Scientist: The target is a PPM-type phosphatase domain-containing protein from Acidobacteriota: MQLPFPRKKKSLAPAAPQPAPIAVPRMNEAEMAAVYHGKRIGGDFYDFLRVSPHVVLFGLLDVAGRHQENQTIVSAAQKTFRTMGTELFSGDDINESNAMLELSLQLNRTIMQTAGGVRSCPAFVGAYNDLLGTVCYSNAGHTPALLRDHTGITQLPATGLPFGLFSHVTHDAPTAALEAGAALLLVSRGVTEGKCRGEEFGLERVEKALEKATLSNAEQLCGKILDSVEQFMCAPPTHNDVTALALVRLSAAKAASA

The starting nanobody, numbered sequentially along its chain, is: QVQLQESGGGLVQPGGSLRLSCAASGTNIRYEVMGWYRQAPGKERELVASILNPRLIHYAESVEGRFTISRDNVKNTLYLQMNSLKPEDTAMYYCRDVDRESWGQGTQVTVSS

Predicted complex (target, then binder):
Amino acid sequence: MQLPFPRKKKSLAPAAPQPAPIAVPRMNEAEMAAVYHGKRIGGDFYDFLRVSPHVVLFGLLDVAGRHQENQTIVSAAQKTFRTMGTELFSGDDINESNAMLELSLQLNRTIMQTAGGVRSCPAFVGAYNDLLGTVCYSNAGHTPALLRDHTGITQLPATGLPFGLFSHVTHDAPTAALEAGAALLLVSRGVTEGKCRGEEFGLERVEKALEKATLSNAEQLCGKILDSVEQFMCAPPTHNDVTALALVRLSAAKAASA
Amino acid sequence: QVQLQESGGGLVQPGGSLRLSCAASGTNIRYEVMGWYRQAPGKERELVASILNPRLIHYAESVEGRFTISRDNVKNTLYLQMNSLKPEDTAMYYCRDVDRESWGQGTQVTVSS
Repeated sequence: MQLPFPRKKKSLAPAAPQPAPIAVPRMNEAEMAAVYHGKRIGGDFYDFLRVSPHVVLFGLLDVAGRHQENQTIVSAAQKTFRTMGTELFSGDDINESNAMLELSLQLNRTIMQTAGGVRSCPAFVGAYNDLLGTVCYSNAGHTPALLRDHTGITQLPATGLPFGLFSHVTHDAPTAALEAGAALLLVSRGVTEGKCRGEEFGLERVEKALEKATLSNAEQLCGKILDSVEQFMCAPPTHNDVTALALVRLSAAKAASA
Repeated sequence: QVQLQESGGGLVQPGGSLRLSCAASGTNIRYEVMGWYRQAPGKERELVASILNPRLIHYAESVEGRFTISRDNVKNTLYLQMNSLKPEDTAMYYCRDVDRESWGQGTQVTVSS
């Protein structure tokens, strides 16, 4: 009988399963989804949180490296995201940019305290406002988000350095329009760094896949993107986690039939 | 696969200047958070400066105003210009691709009185 090697500590378990129950909020004219493929070896994490009748928060955290404490970082970040997201966005007459900047400062503080100021934690955090048709966001050193609409694809690049490295950083929280029929796509570094024979998939291939995709179902969009990178890779992924998160604003015809 | 090679260290008197270089291969530093770290004997390795692009730069308080991080995207090379050097700047200096967690072998900087 094979002797078991030392058991993995419980602090390693939450990286592969979703760290907490995550419910995608129901929306009448939009869909959000995230799809994760891989083993529990990375620090990918996403969450969704409805904070008012018209505002849903979402985020993708991409903790650098494969470390045992990633679960602890992700759990602390999720708690801050939900607690501070509710506090900052649930009042009347909210300035969404100011709320997003404060949420980013609190996430950075939490991650620094949890990880000792030595771990880079790229993140994209957004607030979708269905009354305005907008996304207010902070991109803390994360892979550029991709916005596809009738004008083509626009990158939403970093607005600040990654969380977790500096106790005092300045972030920006711009706003992008999300028109009916448009989509916002986030991908983790595992997607862009997917390899075949030393060549990485890259953001350009993500853009090509997004350009060809049907924007009627957020989960299917995520799945198509992840299928594209997995087909590119020469060997089955052994350690790369791939995550995609999509926000799709449905056209009027699609919204009526849903 | 990421390879980082530092150069430009040496012996310098207090108040002097040095320019460190880090030639990178296996990564495109234009799209990476790049950093300079240092480790003095008996101390922990510490962040000195990092850059994602010219508008997104951070310096440790101990070096701000004296050190300048920059990069040449054509040569795929990261730089650290170090001015007004002090004995406490004596350390091994390391280049890092932060999110790929890749390190160079380091270059020694010694500031002797």

Colleague: Every structure and binding outcome here is a computed prediction, with no assay behind it.

Scientist: What does S50V do in the binder's CDR2?

Colleague: The modelled interface improves, and this mutant becomes the parent. Serine only grazes target L161 and F166, whereas valine packs against both, probably suiting their nonpolar surfaces. Binder D99 loses its salt bridge to target R189.

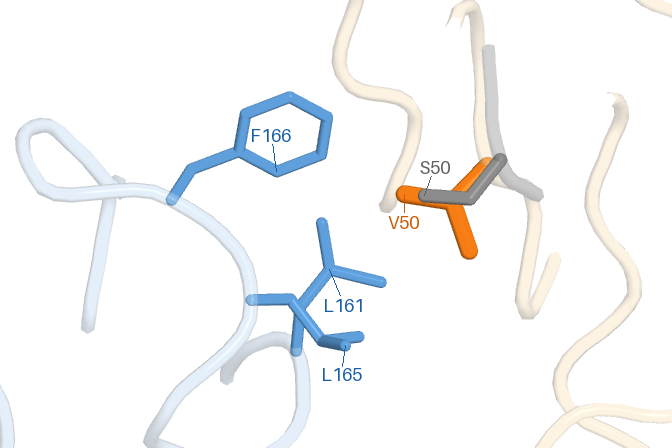
S50V beside target L161, L165 and F166, with the old side chain gray, the new orange and target residues blue. These views use one predicted model apiece and draw its polar contacts as dashes; the text follows the consensus of the predictions, so the two can differ.

Scientist: And V50Y at the same position?

Colleague: It comes out far behind in the prediction. The model finds no reliable placement for the binder, so there are no contacts to interpret. Tyrosine may be too large for the space valine fills.

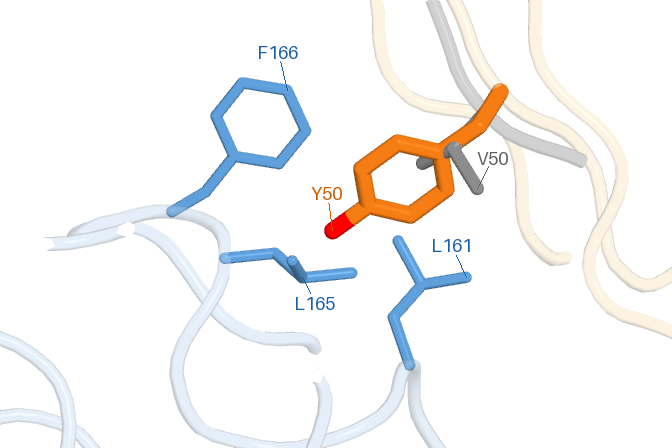
V50Y beside target L161, L165 and F166.

Scientist: How about E32L in CDR1 with V98L in CDR3?

Colleague: The pair is expected to hurt badly. Binder L32 cannot keep glutamate's salt bridge to target R189, while L98 rests on target L165 as valine does. Binder R100 also loses its bridge to target E200. New polar contacts elsewhere apparently fail to compensate.

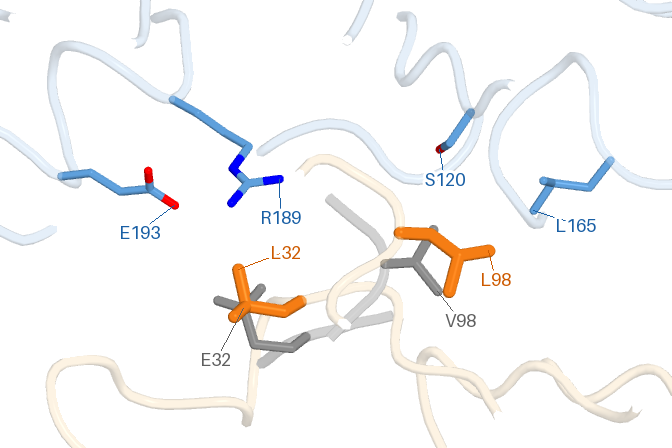
E32L and V98L with target S120, L165, R189 and E193.

Scientist: What happens with V33E in CDR1?

Colleague: It is much less likely to bind, by the model, and has no dependable docked structure. The parent's valine lies against target P162, where burying a charge would plausibly be costly.

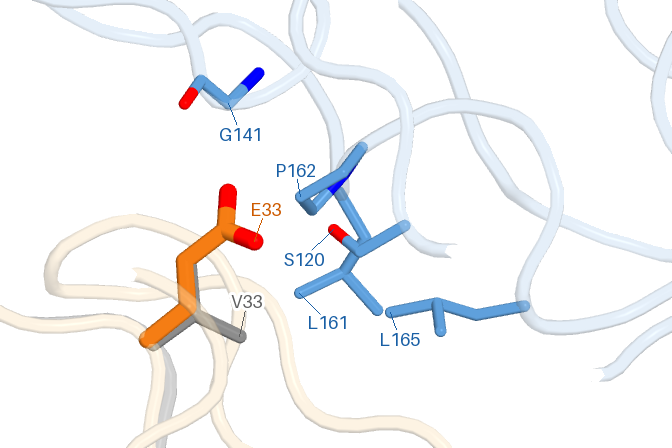
V33E laid onto the parent's pose, near target L161, P162 and L165.

Scientist: What about H58G in CDR2?

Colleague: This mutant comes out ahead in the prediction and is the new parent. Histidine packs against target F166 and hydrogen-bonds to the H168 backbone. Glycine makes little contact, but the backbone of binder Y59 now bonds to target H168. Removing the side chain may let this stretch settle more comfortably.

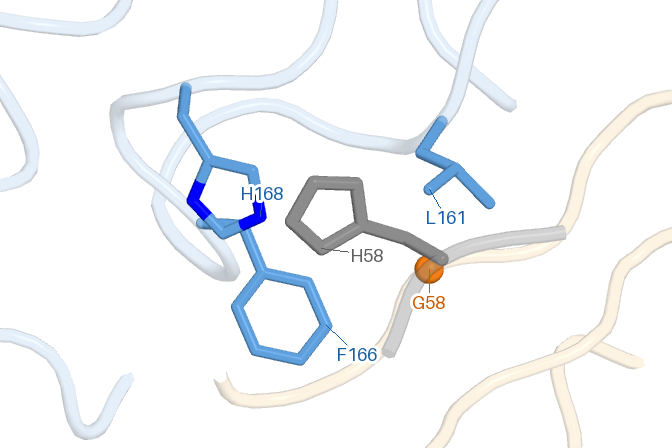
H58G beside target L161, F166 and H168.

Scientist: How does V98Y fare in CDR3?

Colleague: The modelled interface deteriorates. Tyrosine presses against target S120 and L165, which valine only brushes, but binder E32 loses its bridge to target R189 and binder V50 its packing on target L161. The ring may gain its contacts by shifting the binder.

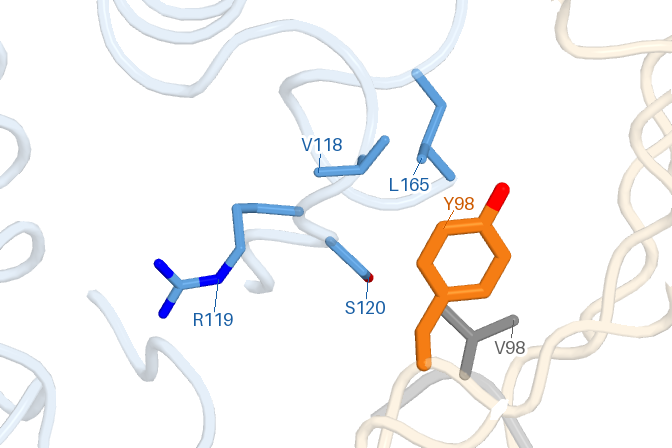
V98Y with target V118, R119, S120 and L165.

Scientist: Back in CDR1, what does V33S do?

Colleague: It is expected to hurt. Serine still meets target P162, and contacts are gained elsewhere, so these do not explain the result. Proline's nonpolar ring may simply prefer valine to a polar neighbour.

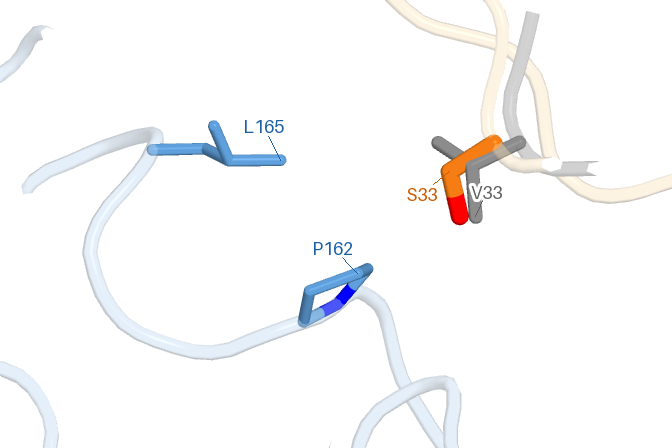
V33S beside target P162 and L165.

Scientist: And Y59E in CDR2 with R100N in CDR3?

Colleague: That mutant falls behind in the prediction. Binder position 59 loses its backbone hydrogen bond to target H168, and asparagine gives up arginine's salt bridges to target E193 and E200. Either loss could be responsible.

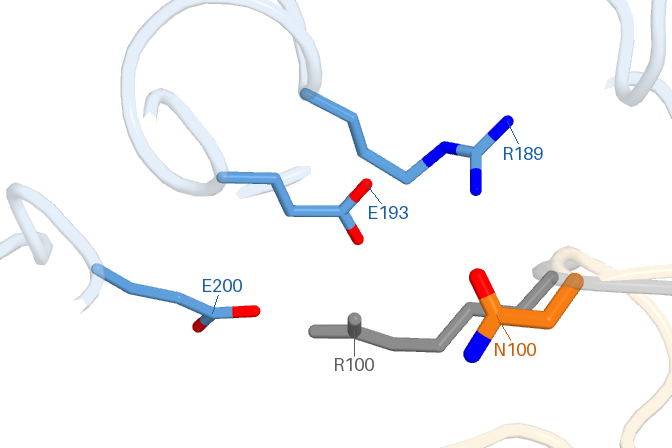
R100N near target R189, E193 and E200.

Scientist: What about L52T with L56W, both in CDR2?

Colleague: The modelled interface deteriorates sharply. Threonine gains contact with target P162, and tryptophan adds target L161 to leucine's contacts with A158, T159 and G160. However, binder V33 comes off target P162, and binder E32 loses its bridge to target R189. The new packing seems to displace more useful contacts.

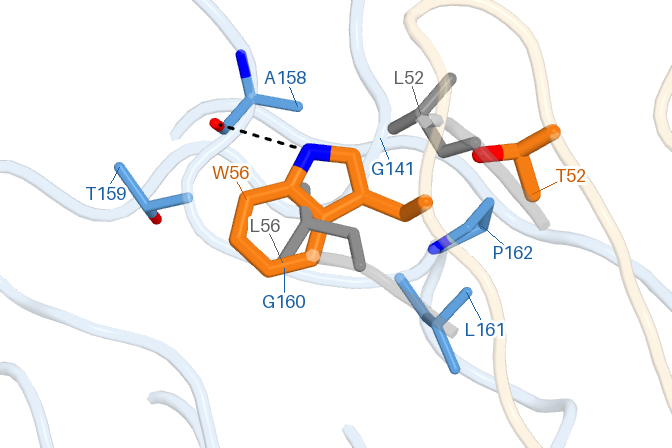
L52T and L56W with target G141 and A158 through P162.

Scientist: What comes of V50S in CDR2 with D99N in CDR3?

Colleague: Together they are expected to help, and both are carried forward. The restored serine keeps packing on target F166 but not L161. Asparagine retains aspartate's hydrogen bond to target S120 and contact with R189, adding packing on P122 and a bond from its own backbone to R189. Binder framework residues Y37 and W103 now reach target V118. Neither substitution can be credited alone.

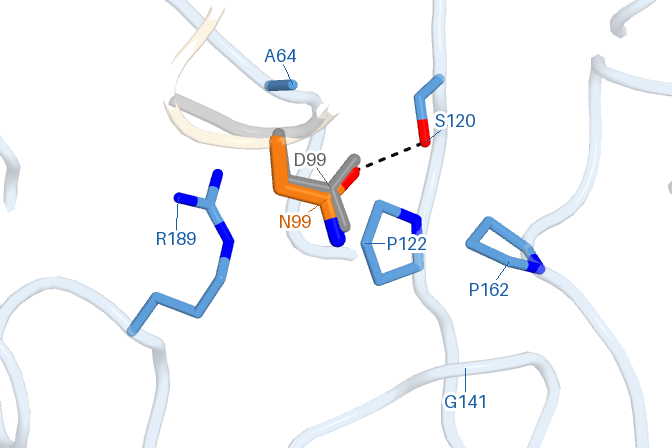
D99N among target A64, S120, P122 and R189.

Scientist: How does R100F do in CDR3?

Colleague: By the model, binding becomes far less likely. Arginine pairs with target E193 and E200, while phenylalanine finds no lasting contact. This acidic patch appears to need a positive partner.

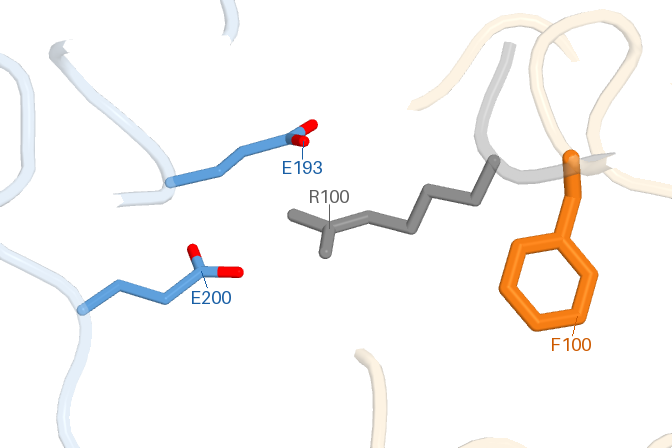
R100F near target E193 and E200.

Scientist: And Y59R with R100Y?

Colleague: The prediction puts it well behind the parent. Tyrosine hydrogen-bonds to target E193 but forms neither salt bridge, and binder position 59 loses its backbone bond to target H168. The new arginine sits by target F166 and H168, so it does not replace the lost charge pairing.

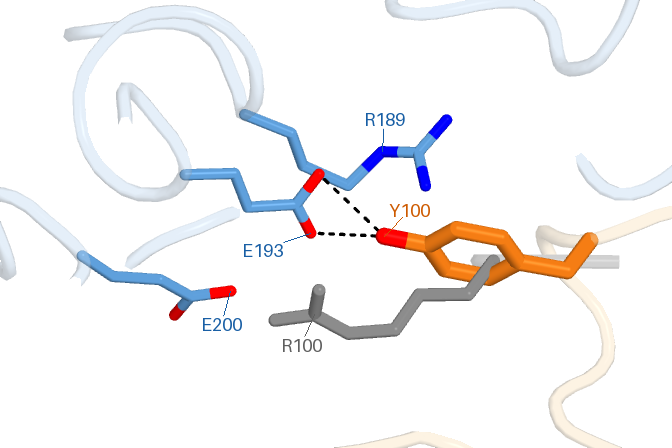
R100Y near target R189, E193 and E200.

Scientist: What does N99S do in CDR3?

Colleague: The modelled interface gets worse. Serine only skims target R189, losing asparagine's hydrogen bonds to S120 and R189 and its packing on P122. It is probably too short to span this site.

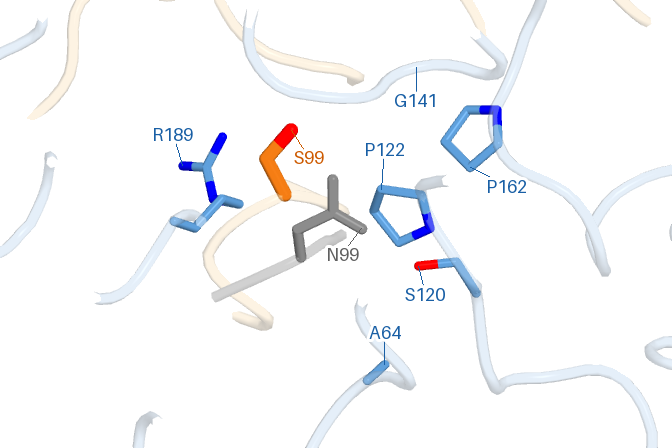
N99S among target A64, S120, P122 and R189.

Scientist: How about L52F in CDR2?

Colleague: This mutant is less likely to bind, by the model. Phenylalanine packs against target G141 and A158, which leucine hardly reaches, but binder Y37 and W103 lose target V118. The added bulk may tilt the binder.

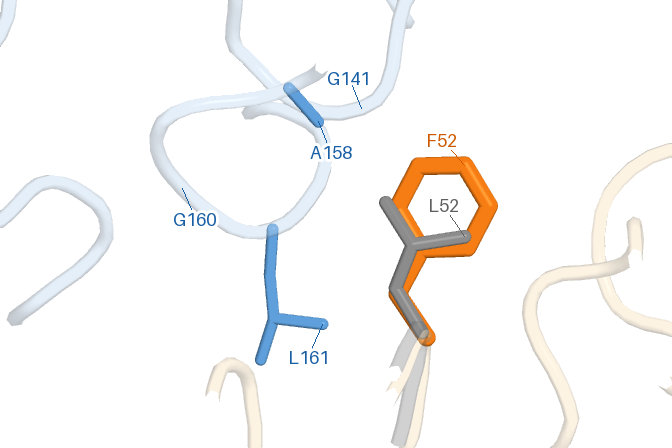
L52F beside target G141, A158, G160 and L161.

Scientist: What happens with S50R and R100A together?

Colleague: They are expected to hurt greatly, and no convincing placement emerges. Going by the parent, arginine would crowd a charge against target F166, while alanine would remove the bridges to target E193 and E200. Their effects cannot be separated.

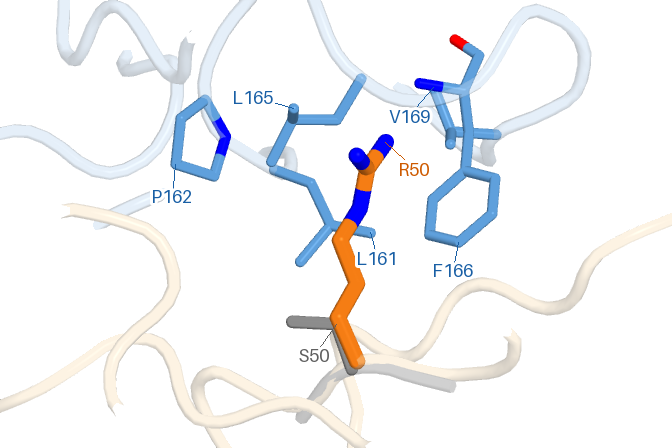
S50R near target L161, P162, L165 and F166.

Scientist: And G58R in CDR2 with V98M in CDR3?

Colleague: The modelled interface deteriorates severely. Where the parent makes little contact, arginine lies against target L161 and F166 and bonds to the H168 backbone, and methionine meets target L165. Yet the hydrogen bonds from binder Y59 to target H168 and binder N99 to target S120 disappear.

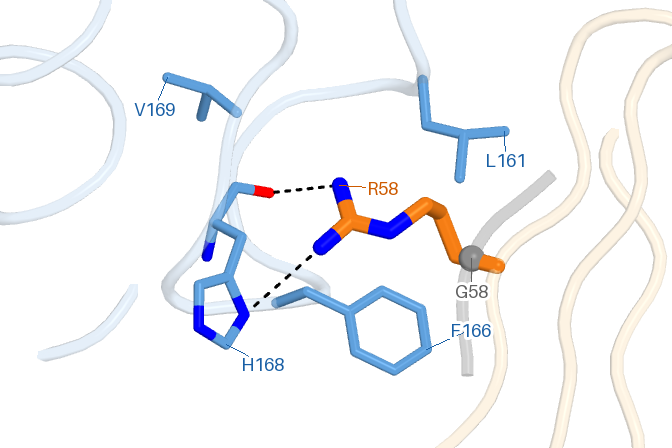
G58R beside target L161, F166, H168 and V169.

Scientist: What does G58R do alone?

Colleague: It comes out behind in the prediction, though by less than the pair, suggesting that V98M adds harm there. Arginine again meets target L161 and F166, now bonding to the T170 backbone. Binder Y59 still loses its bond to target H168, and binder Y37 and W103 leave target V118. Like histidine, arginine may obstruct the neighbouring backbone's approach.

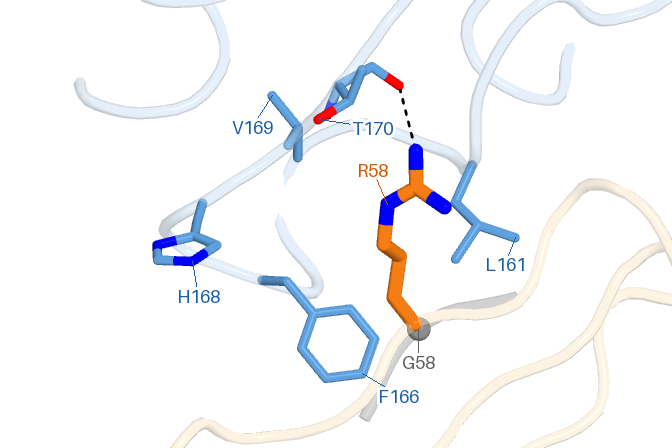
G58R beside target L161, F166, H168 and T170.

Scientist: Which design is best overall?

Colleague: The parent produced by V50S with D99N. Since position 50 is serine again, it differs from the start only by H58G and D99N. It comes out far ahead of the start in the prediction, with a confidently modelled interface.

Its sequence is: QVQLQESGGGLVQPGGSLRLSCAASGTNIRYEVMGWYRQAPGKERELVASILNPRLIGYAESVEGRFTISRDNVKNTLYLQMNSLKPEDTAMYYCRDVNRESWGQGTQVTVSS

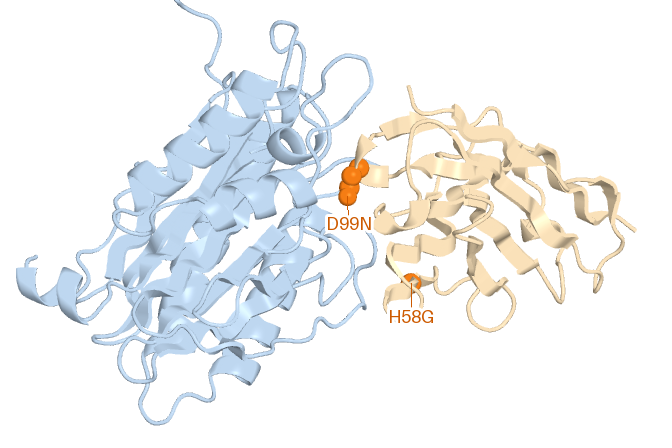
The final complex, with the target pale blue, the binder pale orange and the changed positions, H58G and D99N, as orange spheres.

Scientist: So what does this target want from a binder?

Colleague: The predictions favor a polar CDR3 beside compact, mostly nonpolar packing. In CDR3, that means arginine at 100 for target E193 and E200, asparagine at 99 for target S120, P122 and R189, and modestly sized valine at 98. Binder E101 and R96 also hydrogen-bond to target H67 and the V118 backbone, though neither is varied.

For packing, the favored design places binder V33 on target P162, binder L56 along target A158 to G160, binder L47 on target L165 and F166, and binder Y37 and W103 on target V118. Near target F166, the predictions prefer small binder residues: serine or valine at 50, and glycine at 58, which seems to let the Y59 backbone reach target H168.

They disfavor removing the positive charge at binder position 100, shortening 99 to serine, making 33 polar, or placing large side chains at 50, 52, 58 or 98. A bigger residue here often gains local contacts while the modelled interface loses others farther away.